Designing a minibinder against a bacterial Tat pathway signal sequence domain protein

The binder covered a patch of β-strands and neighbouring loops on the target, a bacterial Tat pathway signal sequence domain protein. Hydrophobic side chains and an exposed strand edge lay among several acidic residues and a lysine. All structures and binding effects described here were predicted by computer, and none is an experimental result.

Target sequence: MAQDKPAAESAPKEAIDIELNKLEPGNNGCRAFMVMHNGTARTYSNLQLDLVVFDPKGIIVDQLAVDMAPLSAGKTMVKVFEIAGHDCGNFGRVLLNDVLTCKAGDAAVEHCIDLLVPTSRAPIGFIK

Starting design, 84 residues: SIVVQRDELSPDEPKVSIFIRRREVENMSEEEKKELIRRILKEYFGFSDEEAEEIVRELEAEGAFAPEALTKEGLFINFLRKKR

Backbone model:
């Protein structure tokens, strides 16, 4: 219990922050806004994510891939995508299940899943 | 599922991305995949018939509809949209 003290120091960590910022109705689906921050020294040429989507009861309703690259070192960018055939009310939670492709230049980058830090400002959670 | 993205890398090089799950396209011919992509381009991105045909032709020339382009996850389509 002694670890509750607020004076604990933190060190900078390399991370790729991915924030589910907003959901809104799209053309024929649910449009998601992701705010990306690349806190690493690498510029990613491929960053393809495997996402699993749950309904409000916790039942899987979709699995899909989205491309977050290009994503320049140190850059904050907004990525917008639409998941066709779904009303946003069908979603209760998103899981960042895996990284399908992760490259800087032509070189594969290992363990990119460990760099990604999902958060959410939307009414549903975004977890790893 | 079908996921569509419109992404702005810069004013001169906007990116369009489409992902279609493997089970949606694994039994489609090259011509059926081209027709599906043409329809998505028009319905979700607002391209004209002529623009969609041109984009599909360019994607075909790059091998996007060949059997080897289909991954275990599905079909990934990416291209830069040029301003006219």
């Amino acid at each position: 219990m002694a670890q509750d003290k607020p004076a604990a120091e933190s060190a900078p960590k390399e991370a790729i922050d991915i924030e589910l910022n907003k959901l809104e109705p799209g053309n024929n689906g649910c449009r998601a806004f992701m705010v990306m921050h690349n806190g690493t020294a690498r510029t990613y040429s491929n960053l393809q994510l495997d996402l699993v989507v749950f309904d409000p009861k916790g039942i899987i309703v979709d699995q899909l891939a989205v491309d977050m690259a290009p994503l320049s070192a140190g850059k904050t960018m907004v990525k917008v995508f639409e998941i066709a055939g779904h009303d946003c009310g069908n979603f209760g939670r998103v899981l960042l299940n895996d990284v399908l492709t992760c490259k800087a230049g032509d070189a594969a980058v290992e363990h990119c899943i460990d760099l990604l830090v999902p958060t959410s400002r939307a009414p549903i959670g975004f977890i790893k | 599922s079908i996921v569509v993205q419109r992404d702005e890398l810069s004013p001169d090089e906007p990116k369009v991305s489409i992902f279609i799950r493997r089970r949606e396209v694994e039994n489609m011919s090259e011509e059926e995949k081209k027709e599906l992509i043409r329809r998505i381009l028009k319905e979700y991105f607002g391209f004209s018939d002529e623009e969609a045909e041109e984009i599909v032709r360019e994607l075909e020339a790059e091998g996007a509809f060949a059997p080897e382009a289909l991954t275990k996850e599905g079909l990934f389509i990416n291209f830069l949209r040029k301003k006219r």

In the starting design, the binder's first strand paired with the target through backbone hydrogen bonds from Ile2 and Val4 to the target's Ala84 and Glu82. Its second and third strands lay against the target segment from Asp62 to Ala69, and its first helix reached the target loop containing Asn27 and Asn28. Each round mutated the current lead, initially the starting design, and was compared with it.

The first round made Q5N in the binder's first strand, and the design ranked far worse. Gln5 had hydrogen-bonded to the backbone of the target's Asp67 and rested against Phe81. With asparagine, the binder could no longer be placed reliably. The amide is the same but one carbon closer to the backbone, so the position may need a longer reach.

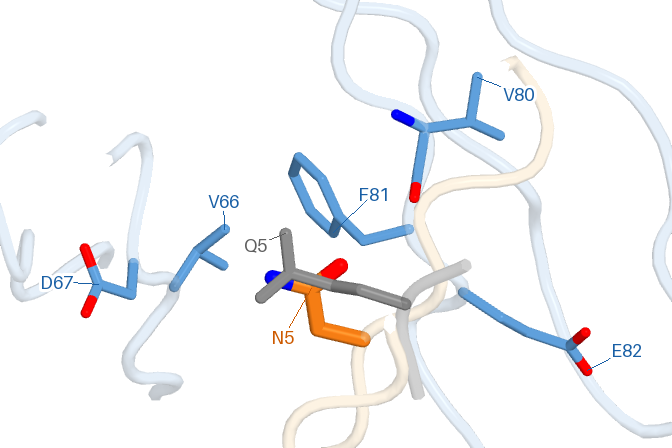
Q5N near the target's Asp67 and Phe81, with the old side chain in gray, the new one in orange and target residues in blue. The close-ups each come from a single predicted structure, whose polar contacts are dashed; a bond that most other predictions lack is treated as absent in the text.

E62K, in the binder's second helix, left the ranking essentially unchanged. Neither glutamate nor lysine kept a lasting contact with the target, which probably explains why a charge reversal was tolerated. The starting design remained the lead.

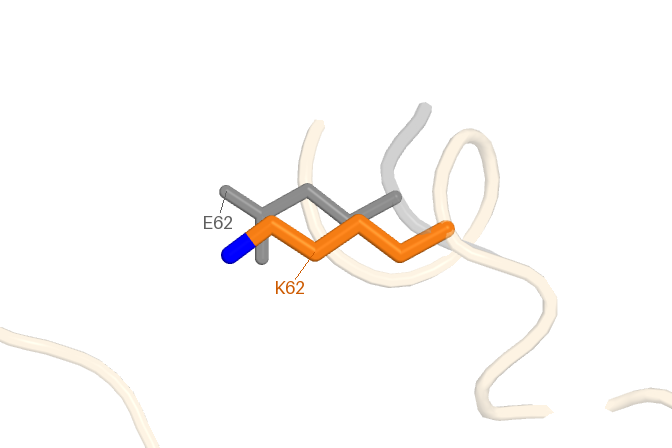
E62K, with no target residue near enough to be drawn.

F47Y, in a binder loop, gave a predicted gain. Neither ring made steady contact with the target, but the backbone of the binder's Glu43 gained a hydrogen bond to the target's Asn27. The added hydroxyl may have acted indirectly, by adjusting how the nearby helix sat. This variant became the current lead.

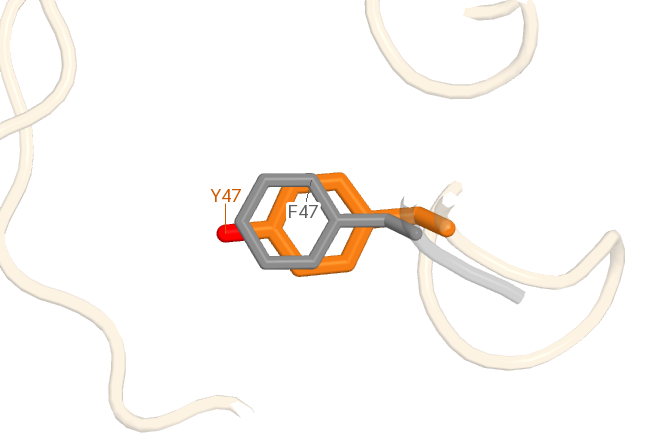
F47Y, with no target residue within drawing range.

With S17H in the binder's second strand, the modelled interface deteriorated. Ser17 had made no steady contact, whereas histidine hydrogen-bonded to the backbone of the target's Ala65 and pressed against Asp67. These new contacts do not explain the loss, though fitting in the ring may have carried a cost. Serine was kept.

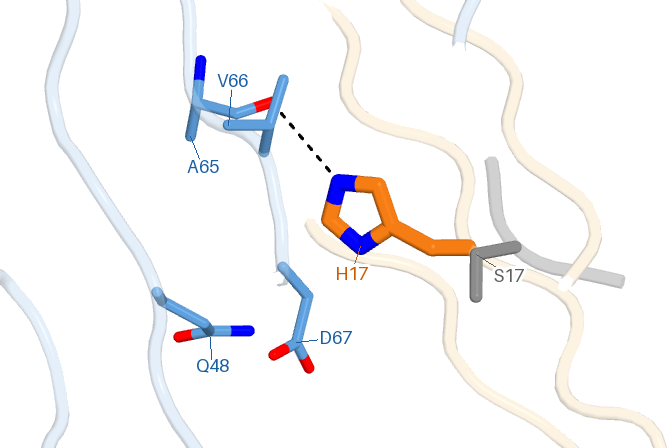
S17H beside the target's Gln48, Ala65, Val66 and Asp67.

K15Q, on the same strand, ranked worse. The binder's Lys15 had formed a salt bridge with the target's Asp67, and glutamine found no lasting partner. A neutral amide apparently could not replace a positive charge beside this acidic residue, and the mutation was dropped.

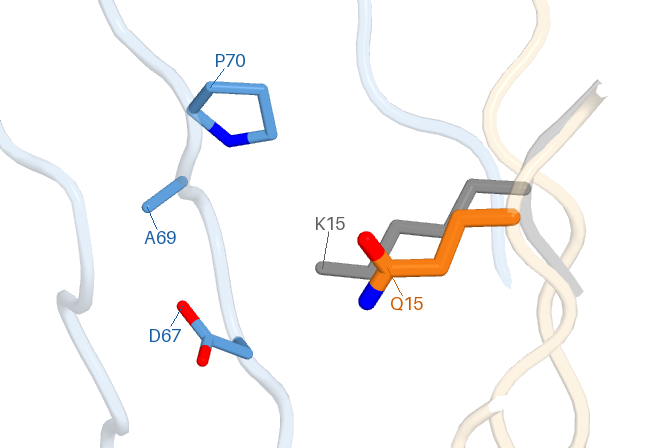
K15Q near the target's Asp67, Ala69 and Pro70.

The next round combined K15L in the second strand with Y44E in the first helix, for a large predicted loss. Lys15 had supplied the salt bridge, and the binder's Tyr44 had lain against the target's Asn27, Asn28 and Glu82. The double mutant had no dependable docked position. Leucine cannot form a salt bridge, and glutamate would replace a broad ring with a negative charge near Glu82, so either or both could have been responsible. Neither was kept.

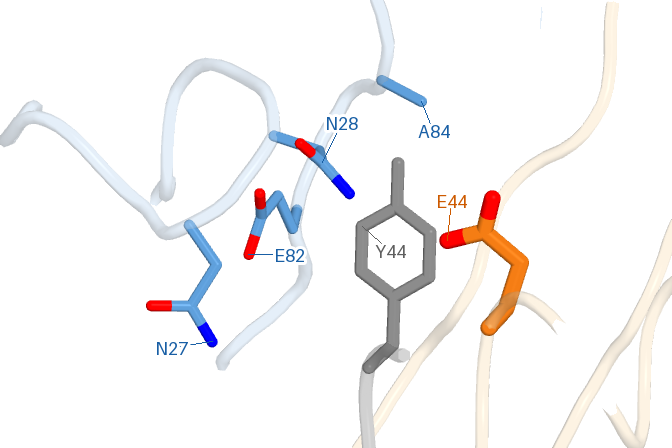
Y44E near the target's Asn27, Asn28, Glu82 and Ala84.

K15F alone made the modelled interaction much weaker. In place of a complex with a salt bridge to the target's Asp67, the prediction gave no trustworthy arrangement. A bulky, nonpolar ring seemed to suit this polar spot even less than glutamine had, and lysine stayed.

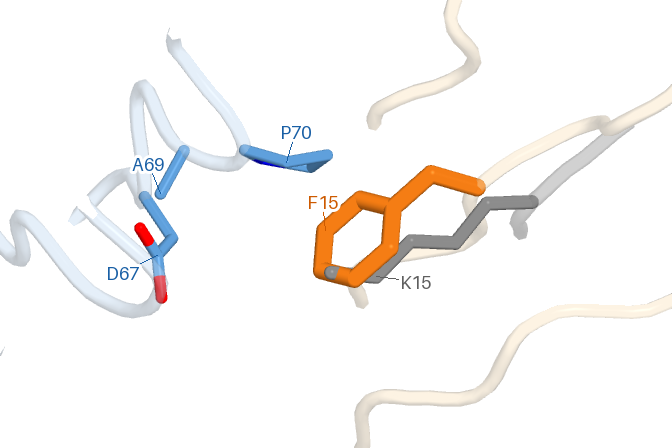
K15F with the target's Asp67, Ala69 and Pro70.

E43G, in the binder's first helix, ranked below the lead. Glu43 had hydrogen-bonded to the target's Asn27 through its backbone and also to Asn28, and glycine held neither contact. Besides lacking a side chain, glycine tends to loosen helices, which could explain why the backbone bond went too. The lead kept its glutamate.

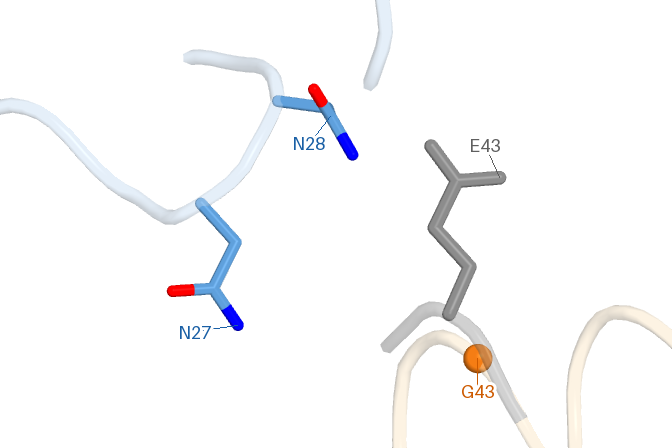
E43G next to the target's Asn27 and Asn28.

After I2N, near the start of the binder's first strand, the modelled interface deteriorated sharply. Ile2 had both paired with the backbone of the target's Ala84 and packed against that residue. The asparagine variant could not be docked with confidence. Asparagine is polar and a poor strand former, so it may have undermined packing and pairing together. It was discarded.

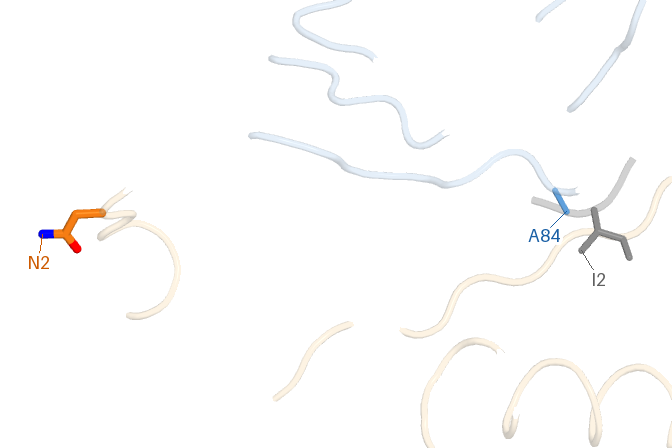
I2N, laid onto the earlier design's pose, beside the target's Ala84.

V3F, one position along, also ranked far worse. The binder's Val3 had nestled against the target's Leu64 and Phe81, and with phenylalanine no convincing complex emerged. Both side chains are hydrophobic, so size was the likely problem: a ring may not fit here without pushing the paired strands apart. Valine was retained.

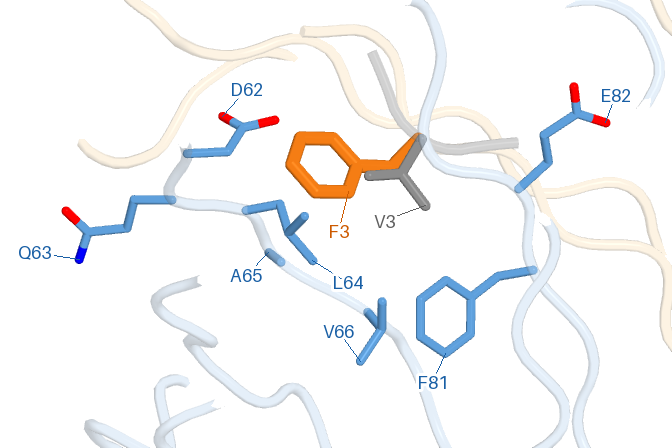
V3F, laid onto the earlier design's pose, among target residues including Leu64, Val66 and Phe81.

Q5M in the first strand and P14Y in the second were then made together, and the design ranked far better. Met5 gave up glutamine's hydrogen bond to the target's Asp67 backbone and packed against Lys79 and Phe81. Neither proline nor tyrosine at binder position 14 touched the target steadily. Elsewhere, the binder's Asp7 gained packing against Lys79, while Lys15 lost its salt bridge to Asp67.

Methionine's long, flexible, nonpolar side chain plausibly suited the phenyl ring and the hydrocarbon stem of the lysine, in keeping with the reach that asparagine lacked. Removing a proline could also have steadied the second strand, however, and the credit cannot be divided. Both mutations passed into the new lead.

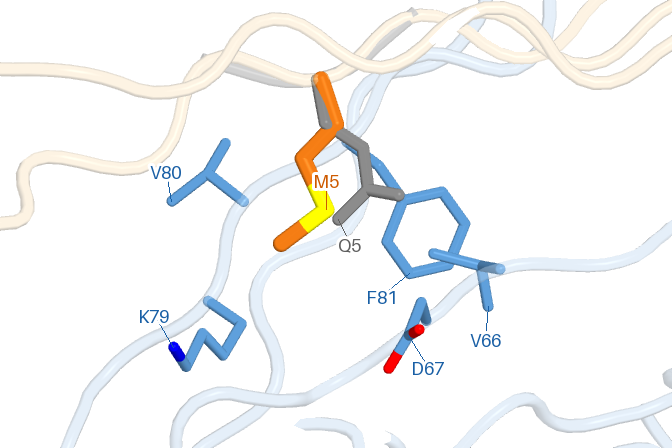
Q5M with the target's Val66, Asp67, Lys79, Val80 and Phe81.

Pairing S1N with I2R at the binder's N-terminus produced a large predicted loss. Ser1 had hydrogen-bonded to the target's Asp62, whereas asparagine only grazed Asp62 and Ala84. Arg2 preserved the backbone pairing with Ala84 but lost isoleucine's packing against it. Strand pairing alone was apparently not enough, although the share of each mutation is unknown. The lead was unchanged.

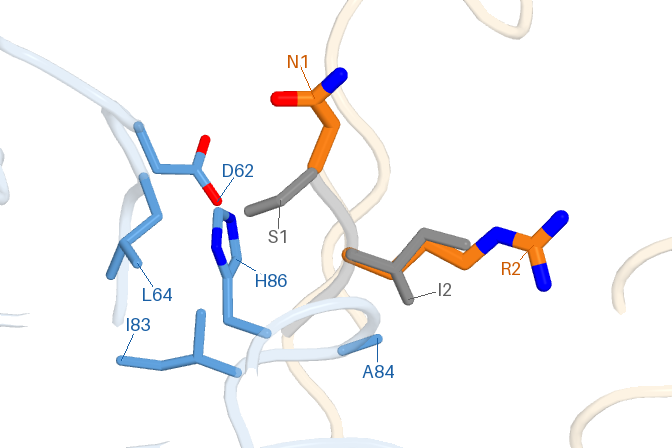
I2R and S1N near the target's Asp62, Ala84 and His86.

I2F, made on its own, strengthened the modelled interaction. Phe2 kept both the backbone hydrogen bond and the packing with the target's Ala84, so no new partner accounted for the gain. A larger nonpolar face may have covered the small alanine better, which would fit the poor showing of the variants with polar residues here. This design took over as the lead.

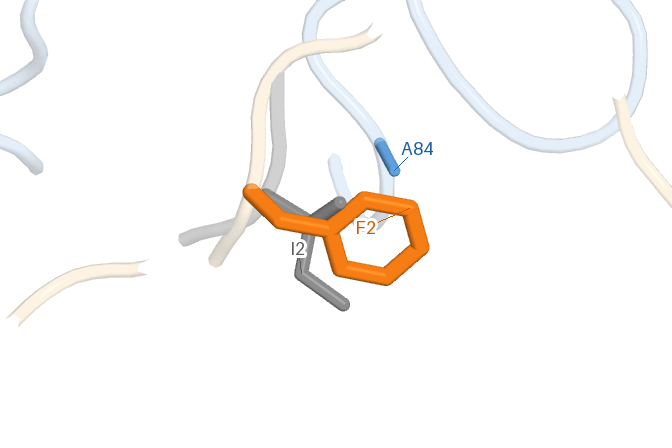
I2F against the target's Ala84.

K15E, back in the second strand, ranked far worse. In the current lead, Lys15 hydrogen-bonded to the backbone of the target's Ala69, and glutamate made no steady contact. Its carboxylate cannot donate that bond and would probably be repelled by the nearby Asp67. Lysine thus appeared to matter even without its salt bridge, and it was retained.

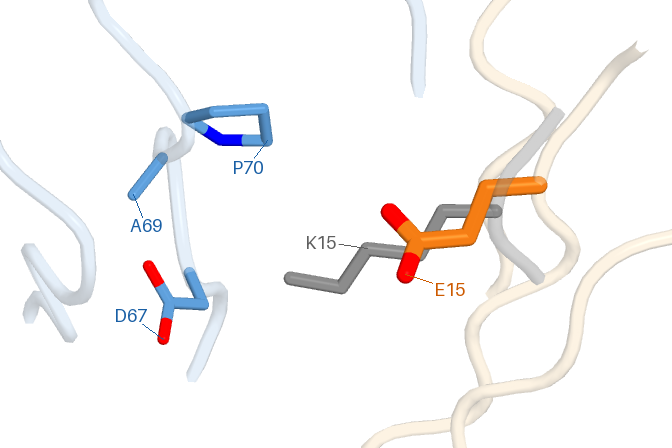
K15E near the target's Asp67, Ala69 and Pro70.

Y44L, in the first helix, brought a predicted loss. The binder's Tyr44 had spanned the target's Asn27, Asn28, Glu82 and Ala84, while leucine reached only Asn28. The length and flat face of the ring seemed to be needed to bridge the loop and strand, so tyrosine stayed.

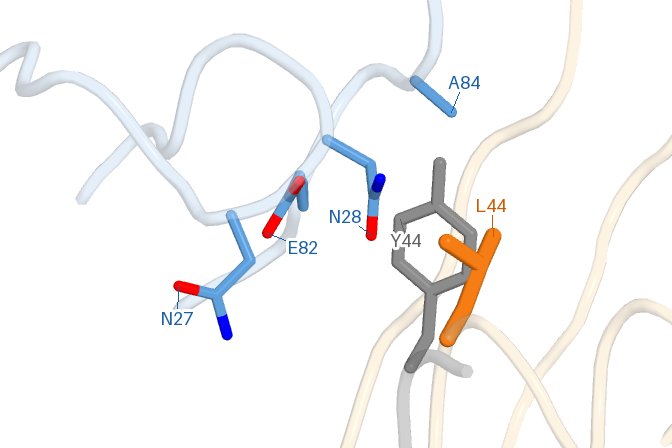
Y44L with the target's Asn27, Asn28, Glu82 and Ala84.

S1K weakened the modelled interaction. The binder's N-terminal serine had hydrogen-bonded to the target's Asp62 and His86. Lysine merely leaned on Asp62 and formed no salt bridge, despite the opposite charges. A short hydroxyl side chain probably matched the spacing better, and the mutation was not adopted.

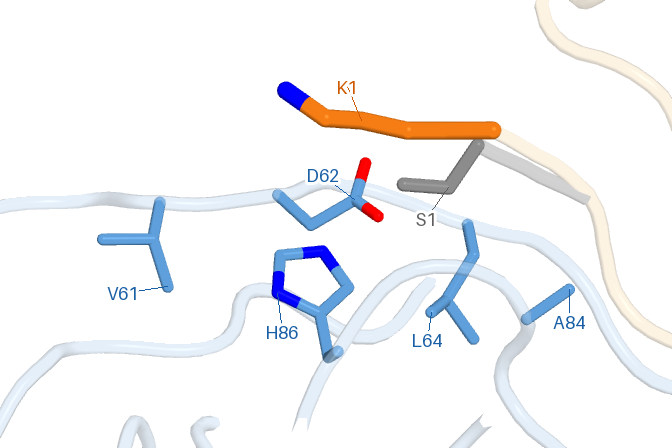
S1K near the target's Asp62, Leu64, Ala84 and His86.

With F19K in the second strand, the design ranked far below the lead. The binder's Phe19 had covered the target's Leu64 and Ala65, and the lysine variant had no well-defined binding position. Putting a charge against this nonpolar patch was probably costly, and phenylalanine was kept.

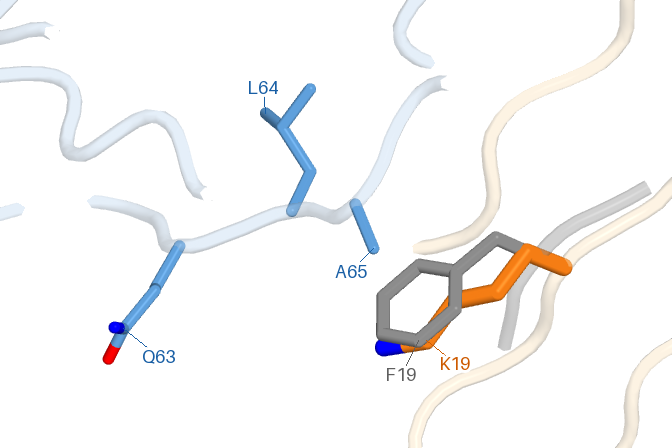
F19K beside the target's Gln63, Leu64 and Ala65.

The best design overall carried I2F, Q5M, P14Y and F47Y. It ranked far better than the starting design, and its interface was predicted with confidence.

Final design: SFVVMRDELSPDEYKVSIFIRRREVENMSEEEKKELIRRILKEYFGYSDEEAEEIVRELEAEGAFAPEALTKEGLFINFLRKKR

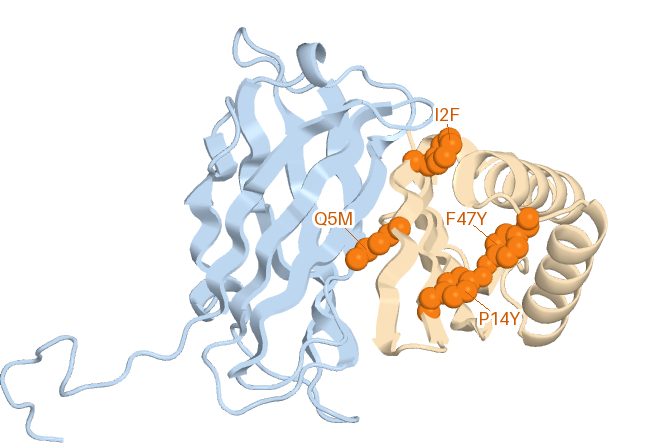
The whole final complex, with the target in pale blue, the binder in pale orange and side chains that differ from the start as orange spheres.

The predictions favored a binder strand paired with the target's Glu82 and Ala84 and lined with nonpolar side chains of the right size. On the binder, that meant an aromatic ring at position 2 over Ala84, a compact valine at 3 against Leu64 and Phe81, and a long side chain at 5, where methionine did best in company with Tyr14. Phe19 covered the target's Leu64 and Ala65, and Tyr44 spanned its asparagine loop and the neighbouring strand.

Around this core, the models preferred the binder's Ser1 by the target's Asp62 and His86, Lys15 near Asp67 and Ala69, and Glu43 by the asparagine loop, with Tyr47 apparently helping indirectly. Salt bridges from the binder's Asp7 and Arg21 to the target's Lys79 and Asp62 persisted, as did packing by binder residues Val4, Leu9, Glu73 and Phe76, but these positions were never varied. The predictions argued against polar side chains at binder positions 2 and 19, bulk at 1, 3 and 17, shorter residues at 5, 43 and 44, and removing or reversing the positive charge at 15.